A phenylalanine on a helix of the target, a bacterial HEPN domain-containing protein, offers its ring to both contacting helices of a 66-residue minibinder. Every structure and binding effect here comes from calculation, with none measured in the laboratory.

Target: MNLDANLRTYLDGRKPDARYASFDYCFNYFQSFRDGNISTLCSPANVQLSCLQLGFYLASWGMLRGSAELLQKSAMHLIPVIEVIARTDASLWELDAHCYTETNIHRLLDVASHLRQANSGMSDILVTKIMLGVFGNVPAFDTNFKRGCQVATFGPKALRKIGAFYQDHSAIIDAFRVPTLDFVNGVPTQRKYTRAKVIDMAFFIEGMA

Starting binder: GDDDDDDEEFFRQLMQVLRQFARNGLDPNVIQRLQQLAQQAADDDDDDDDVMMALMFVIQYIFTRQ

Predicted structure:
């Protein structure tokens, strides 16, 4: 894999109106609550917008196809998912691929378990897409990522492999932690991509090839 | 085959309208573009669930921000 080339290919496709930027807008929204306001994501003032932000991001990536329950309901069907996100400890919002210790891997898998309980039948791809777009703490385990990274399931073995990949390539991955794009004007913000997001896009492009 | 390219252009246009709304509010051009996108979605007999859900999310977003 040519890591640098894959990362440049992804970023060349990240135009403000393009699908790749939908991650930026979702991530910006949820991350803006980390300053002591995480629990308010599900408050009456915010819950509708939280559902809409997450829902549009998921729709833009085709995550709603074949999900008959979600397809027949409004964005408010996502409220149980928003409640899990709002109750997730601040340390999970800080977690990233540079610290995939055994303890932290178990904590990531526990968040995924709570998400599956909130809306039964959620696949690895949907659960990890949510975790990526909201927390930025894992790559999304879609078909392209799994093919590129040569992993089958979201679990401890895959997360150890991803953590080891970060340790082997940290200088390049850290250099590609680019600023997110602002929704209104499409300009760089001060918030940077996580290490897990950089790994996500590297293997996503690899799996497309 | 696969209609993902048409969906990608639809989502690009929908994102553009949403960003226009964020800048200018609900002006006549935003309304006209939303009507055009809604007609495109209705004319497509292939009931694309992602397209219809995305359109519904944008409409709900606009009305919650009025």
């Amino acid at each position: 894999m040519n890591l640098d080339a894959n990362l440049r290919t992804y970023l060349d496709g990240r135009k403000p109106d393009a699908r790749y930027a939908s991650f930026d807008y979702c991530f910006n929204y949820f991350q803006s609550f980390r300053d002591g306001n995480i629990s308010t994501l599900c408050s009456p003032a915010n819950v509708q917008l939280s559902c809409l932000q997450l829902g549009f991001y998921l729709a833009s990536w085709g995550m709603l196809r074949g999900s008959a329950e979600l397809l027949q309901k409004s964005a408010m069907h996502l409220i149980p998912v928003i409640e899990v996100i709002a109750r997730t400890d601040a340390s999970l919002w800080e977690l990233d691929a540079h610290c995939y210790t055994e303890t932290n891997i178990h904590r990531l898998l526990d968040v995924a378990s709570h998400l599956r309980q909130a809306n039964s039948g959620m696949s690895d791809i949907l659960v990890t897409k949510i975790m990526l777009g909201v927390f930025g703490n894992v790559p999304a385990f879609d078909t392209n990522f799994k093919r590129g990274c040569q992993v089958a399931t979201f679990g401890p073995k895959a997360l150890r492999k991803i953590g080891a990949f970060y340790q082997d390539h940290s200088a390049i991955i850290d250099a590609f932690r680019v600023p997110t794009l602002d929704f209104v004007n499409g300009v760089p913000t001060q918030r940077k991509y996580t290490r897990a997001k950089v790994i996500d896009m590297a293997f996503f492009i690899e799996g497309m090839a | 085959g696969d209609d993902d390219d048409d969906d990608e252009e639809f989502f690009r246009q929908l994102m553009q309208v949403l960003r226009q709304f964020a800048r200018n509010g609900l002006d006549p051009n935003v309304i006209q573009r939303l009507q055009q996108l809604a007609q495109q979605a209705a004319d497509d007999d292939d009931d694309d669930d992602d397209v219809m859900m995305a359109l519904m999310f944008v409409i709900q977003y606009i009305f919650t921000r009025q």

## Round 1

Q: What do Asp50Asn and Thr64Leu, both in binder helix 3, do?

A: Computed binding goes up sharply. Asn50 gives up the salt bridge to target Arg65, keeps the hydrogen bond to the target's Leu64 backbone and adds packing on Ala59. Binder Leu64 reaches target Leu49 as well as Gln48, plausibly a better hydrophobic match than threonine. Either edit may be responsible, and both enter the current lead.

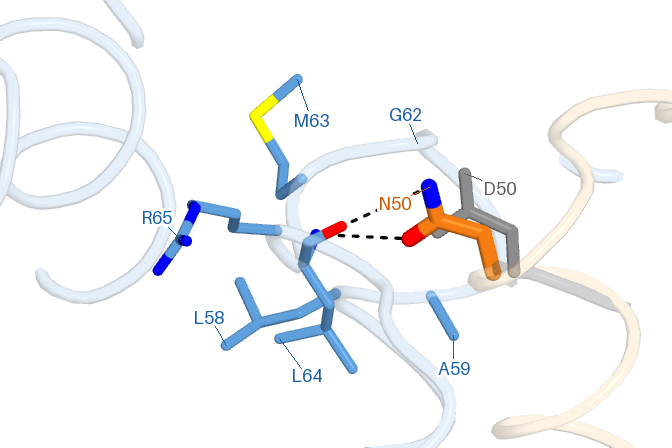
Asp50Asn near target Ala59, Leu64 and Arg65, with the old side chain gray, the new one orange and target residues blue. These views use one predicted model apiece and draw its polar contacts as dashes; the discussion ignores those that don't recur across predictions.

## Round 2

Q: How about Arg19Tyr in helix 1 with Met56Val in helix 3?

A: The pair is predicted to be very damaging, and no reliable bound structure emerges. Binder Arg19 forms a salt bridge with target Asp17 and hydrogen-bonds to the backbone of Phe183 and Val184, whereas binder Met56 only grazes the target. Losing the arginine is the likelier cause.

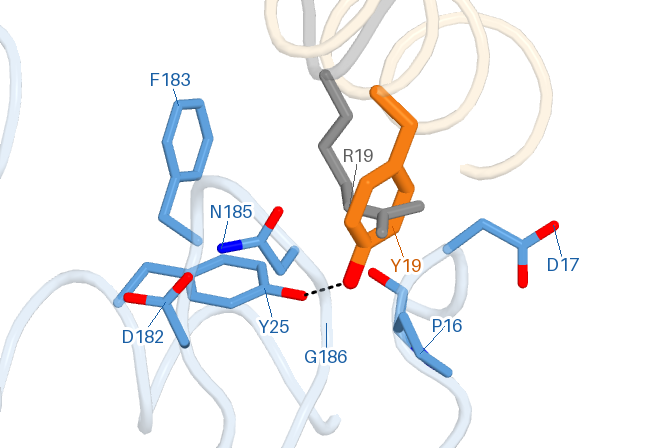
Arg19Tyr near target Asp17 and Phe183.

## Round 3

Q: What follows from Arg23Ser in helix 1 and Asp49Asn in helix 3?

A: The design ranks worse. Serine, much shorter than arginine, loses the hydrogen bond to target Val184's backbone. Asn49 trades a backbone hydrogen bond with target Ser67 for packing on Leu71. Either loss could matter.

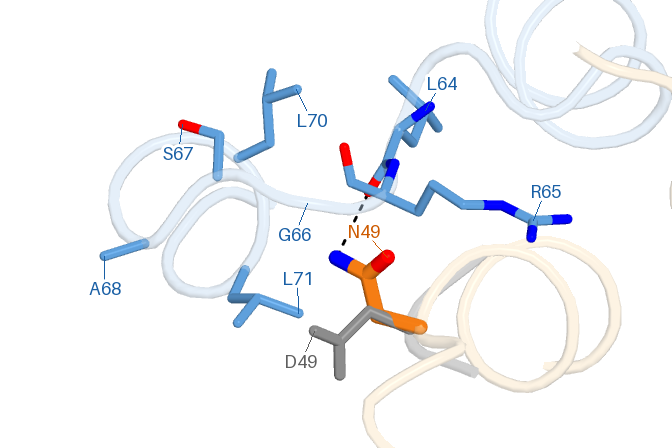
Asp49Asn near target Ser67 and Leu71.

## Round 4

Q: How do Phe57Tyr and Leu64Phe fare in helix 3?

A: They come out behind in the prediction. Tyr57 keeps most of phenylalanine's packing, though not that on target Leu64. Binder Phe64 loses steady contact with target Gln48 and Leu49, suggesting that a rigid ring fits there less well than leucine.

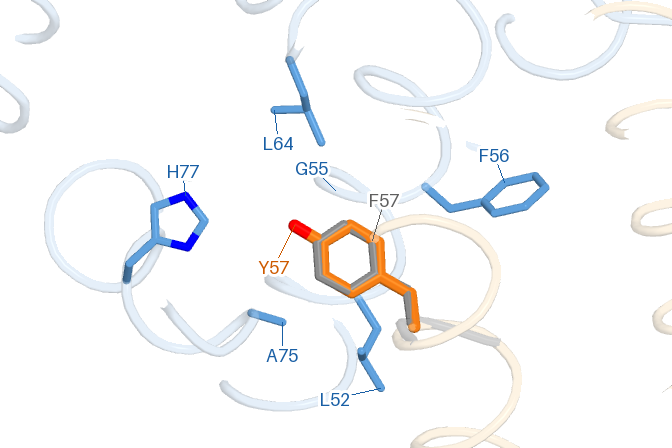
Phe57Tyr near target Leu52, Phe56 and Leu64.

## Round 5

Q: What happens with Arg12Gln and Arg19Val in helix 1?

A: They are expected to hurt badly, leaving the binder's placement uncertain. Binder Arg12 packs on target Asp17, and both edits remove positive charge beside that acid. Valine also cannot supply arginine's side-chain hydrogen bonds, which again points to position 19.

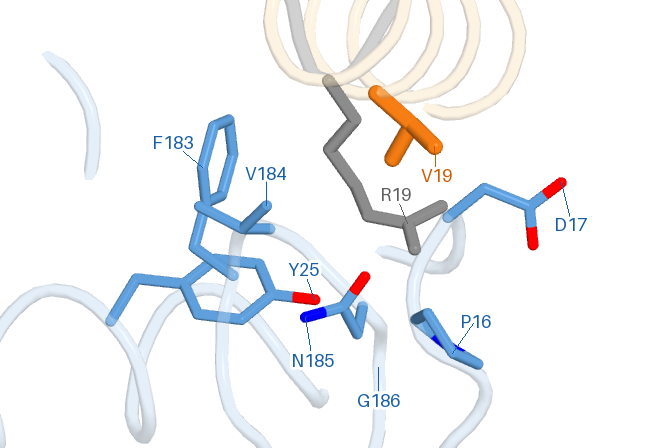
Arg19Val near target Asp17, Phe183 and Val184.

## Round 6

Q: And Glu8Asp with Leu14Ile, also in helix 1?

A: Computed binding goes down steeply. Asp8 gains a salt bridge to target Arg19, and Ile14 packs on target Phe56 as leucine does, so the contacts do not explain the fall. Both new residues favor helices less, which might contribute.

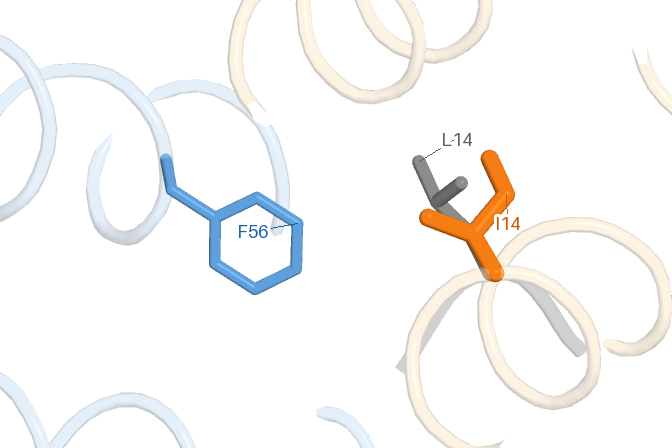
Leu14Ile beside target Phe56.

## Round 7

Q: What comes of Met15Ile in helix 1 and Phe57Met in helix 3?

A: This pair is predicted to be advantageous and joins the current lead. Ile15 keeps target Asp17 and Phe56 but lets go of Ser22, Tyr25 and Phe183. Met57 keeps target Leu52, Gly55 and Phe56 but leaves Leu64 and Ala75. Shrinking contacts do not explain a gain, though the new shapes may seat more comfortably.

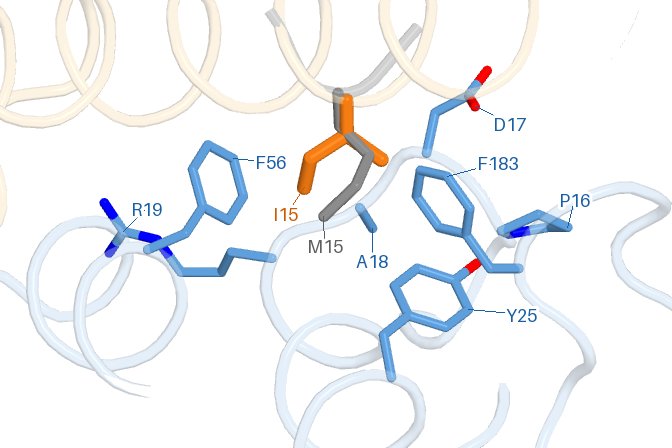
Met15Ile near target Asp17, Tyr25 and Phe56.

## Round 8

Q: Where do Glu8Arg and Arg12Lys leave helix 1?

A: The design comes out behind in the prediction. Glu8 packs on target Arg19, so arginine here puts like charges together, probably a repulsion. Lys12 still packs on target Asp17, while binder Arg19 loses touch with target Pro16.

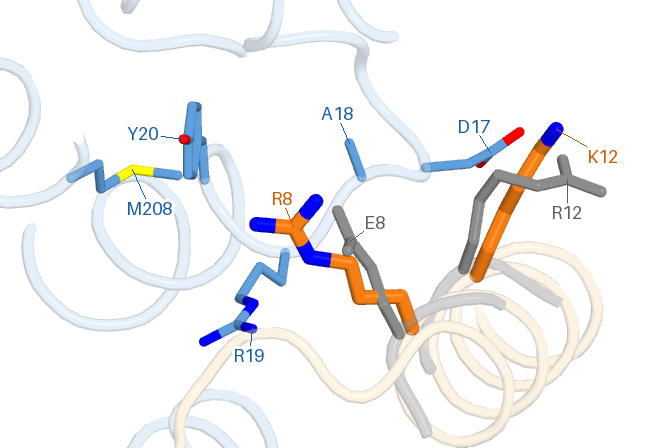
Glu8Arg and Arg12Lys near target Asp17 and Arg19.

## Round 9

Q: What if Arg12Lys is paired with Asp49Ser in helix 3?

A: It ranks far worse. Lys12 retains target Asp17. Ser49, replacing a loosely engaged aspartate, hydrogen-bonds to the backbone of target Leu64 and Gly66 and packs on Leu71. Binder Ala22 loses target Phe183, but the contacts hardly account for so large a drop.

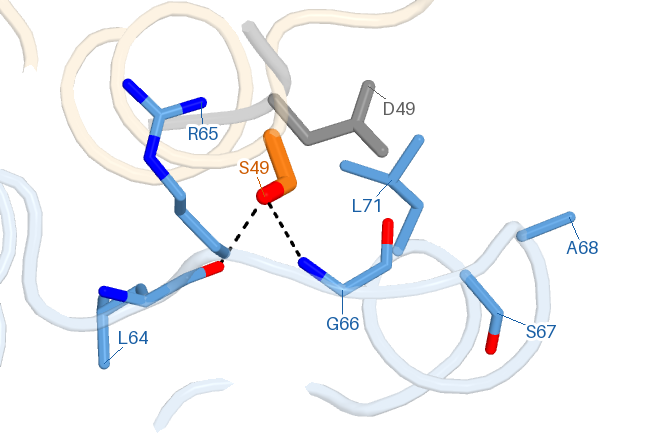
Asp49Ser near target Leu64, Gly66 and Leu71.

## Round 10

Q: How does helix 3 take Val58Leu and Gln60Phe?

A: The edits are predicted to be highly damaging. Leu58 loses valine's packing on target Phe56, Phe60 keeps glutamine's contact with target Leu52, and binder Leu64 slips off target Leu49. The added bulk may unseat the helix.

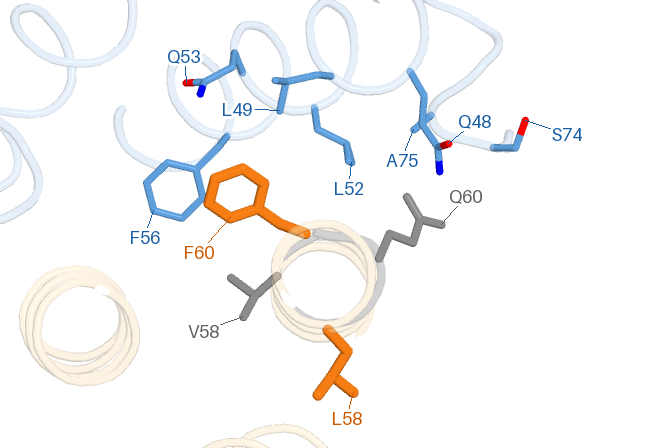
Val58Leu and Gln60Phe near target Leu49, Leu52 and Phe56.

## Round 11

Q: What about Leu18Phe and Arg19Glu, neighbors in helix 1?

A: Computed binding goes down heavily, with no trustworthy complex. Leu18 packs on target Phe56 and Phe183, where a ring might crowd, and Glu19 would set an acid beside target Asp17. Tyrosine, valine and glutamate at binder position 19 all give this uncertainty, implicating arginine's loss, although each comes with another edit.

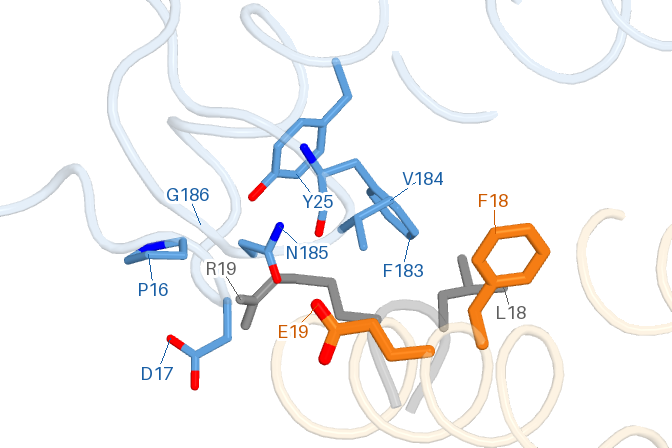
Leu18Phe and Arg19Glu near target Asp17 and Phe183.

## Round 12

Q: What is the effect of Gln16Tyr in helix 1 and Arg65Leu in helix 3?

A: They are expected to hurt. Tyr16 packs on target Asp17 but lacks glutamine's hydrogen bond to it, a plausible cost. Binder Arg65 only brushes target Leu49, and leucine finds no lasting partner.

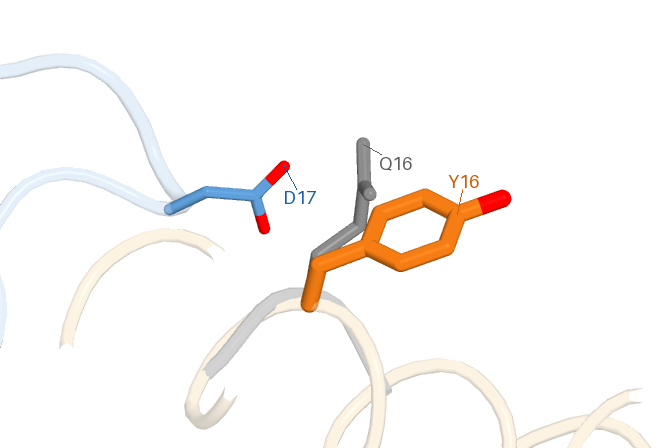
Gln16Tyr beside target Asp17.

## Round 13

Q: What do the aromatic edits Asp7Trp and Arg12Tyr bring to helix 1?

A: The design ranks worse. Where aspartate skims target Arg19, Trp7 packs on it and on Ser60, Trp61 and Gly62. Tyr12 adds target Ala18 to Asp17, and binder Glu8 gains a salt bridge to target Arg19. These extra contacts do not explain the result, but losing charges that complement the target might.

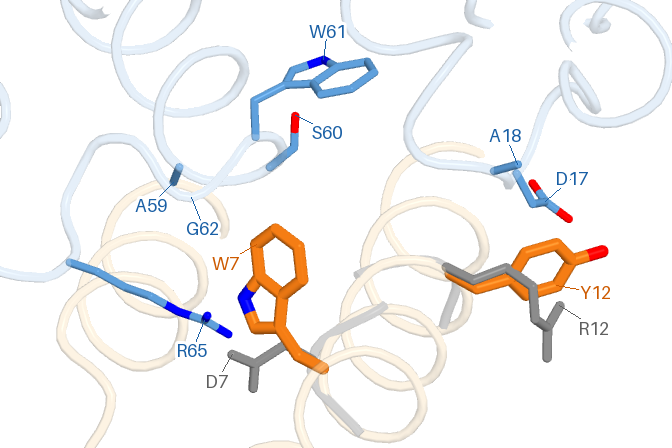
Asp7Trp and Arg12Tyr near target Asp17, Ala18, Ser60 and Trp61.

## Round 14

Q: How do Ile15Asn in helix 1 and Met56Ile in helix 3 compare?

A: They come out far behind in the prediction. Asn15 adds a hydrogen bond to target Asp17's backbone but sets a polar amide against Phe56, probably a poor exchange for isoleucine. Binder Arg19 also loses target Pro16. Binder position 56 has no steady contact either way.

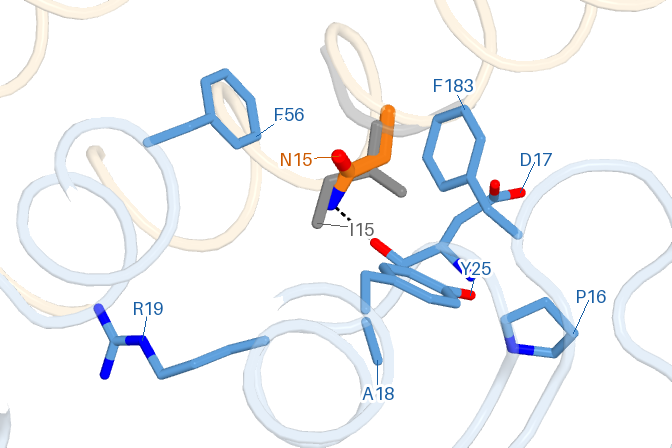
Ile15Asn near target Asp17 and Phe56.

## Round 15

Q: What results from Phe11Ile in helix 1 and Gln60Glu in helix 3?

A: The pair is expected to help and enters the current lead. Ile11 keeps target Ser60 but leaves Phe56 and Ala59. Glu60 still packs on target Leu52 and gains a hydrogen bond to Gln48, a possible source of the improvement. Binder Asn50 shifts a backbone hydrogen bond from target Met63 to Ala59, and binder Met57 leaves target Phe56. Neither edit can be credited alone.

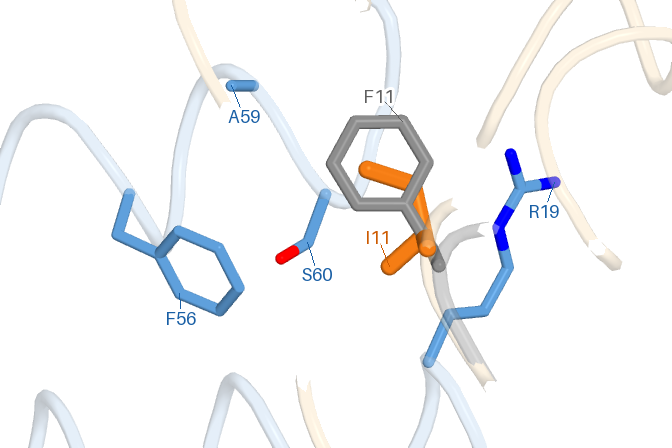
Phe11Ile near target Phe56, Ala59 and Ser60.

## What the target wants

The best design carries Phe11Ile, Met15Ile, Asp50Asn, Phe57Met, Gln60Glu and Thr64Leu. It ranks far better than the start, with a confidently predicted interface.

Final binder: GDDDDDDEEFIRQLIQVLRQFARNGLDPNVIQRLQQLAQQAADDDDDDDNVMMALMMVIEYIFLRQ

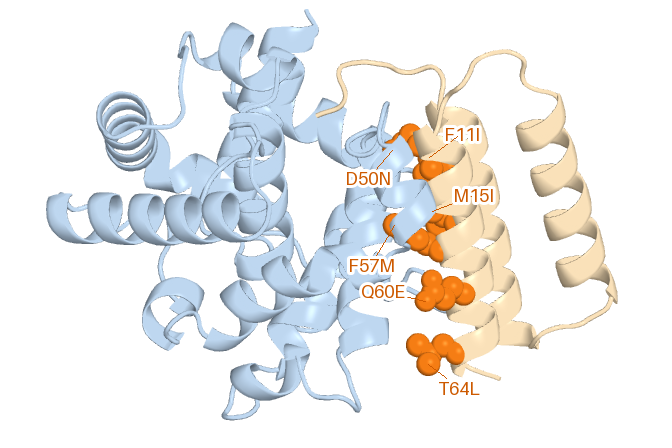
The whole final complex, with the target pale blue, the binder pale orange and side chains that differ from the start as orange spheres.

With all edits made in pairs, single-position preferences remain inferences. The predictions most clearly favor arginine at binder position 19, linking target Asp17 to the Phe183 and Val184 backbone, supported by binder Arg12, Gln16 and Arg23. Around target Phe56 they favor aliphatic side chains: binder Leu14, Ile15, Leu18 and Val58, with Ile11 nearby.

Along helix 3 they favor Asn50 for hydrogen bonds to the target backbone, Met57 against target Leu52, Glu60 toward target Gln48 and Leu64 against target Leu49. Binder acids at 4, 7 and 48 complement target Arg65.

The predictions discourage replacing binder Arg19 or Asp49, placing positive charge at binder position 8 or a polar residue at 15, and introducing aromatic rings, which lose in every pairing tried.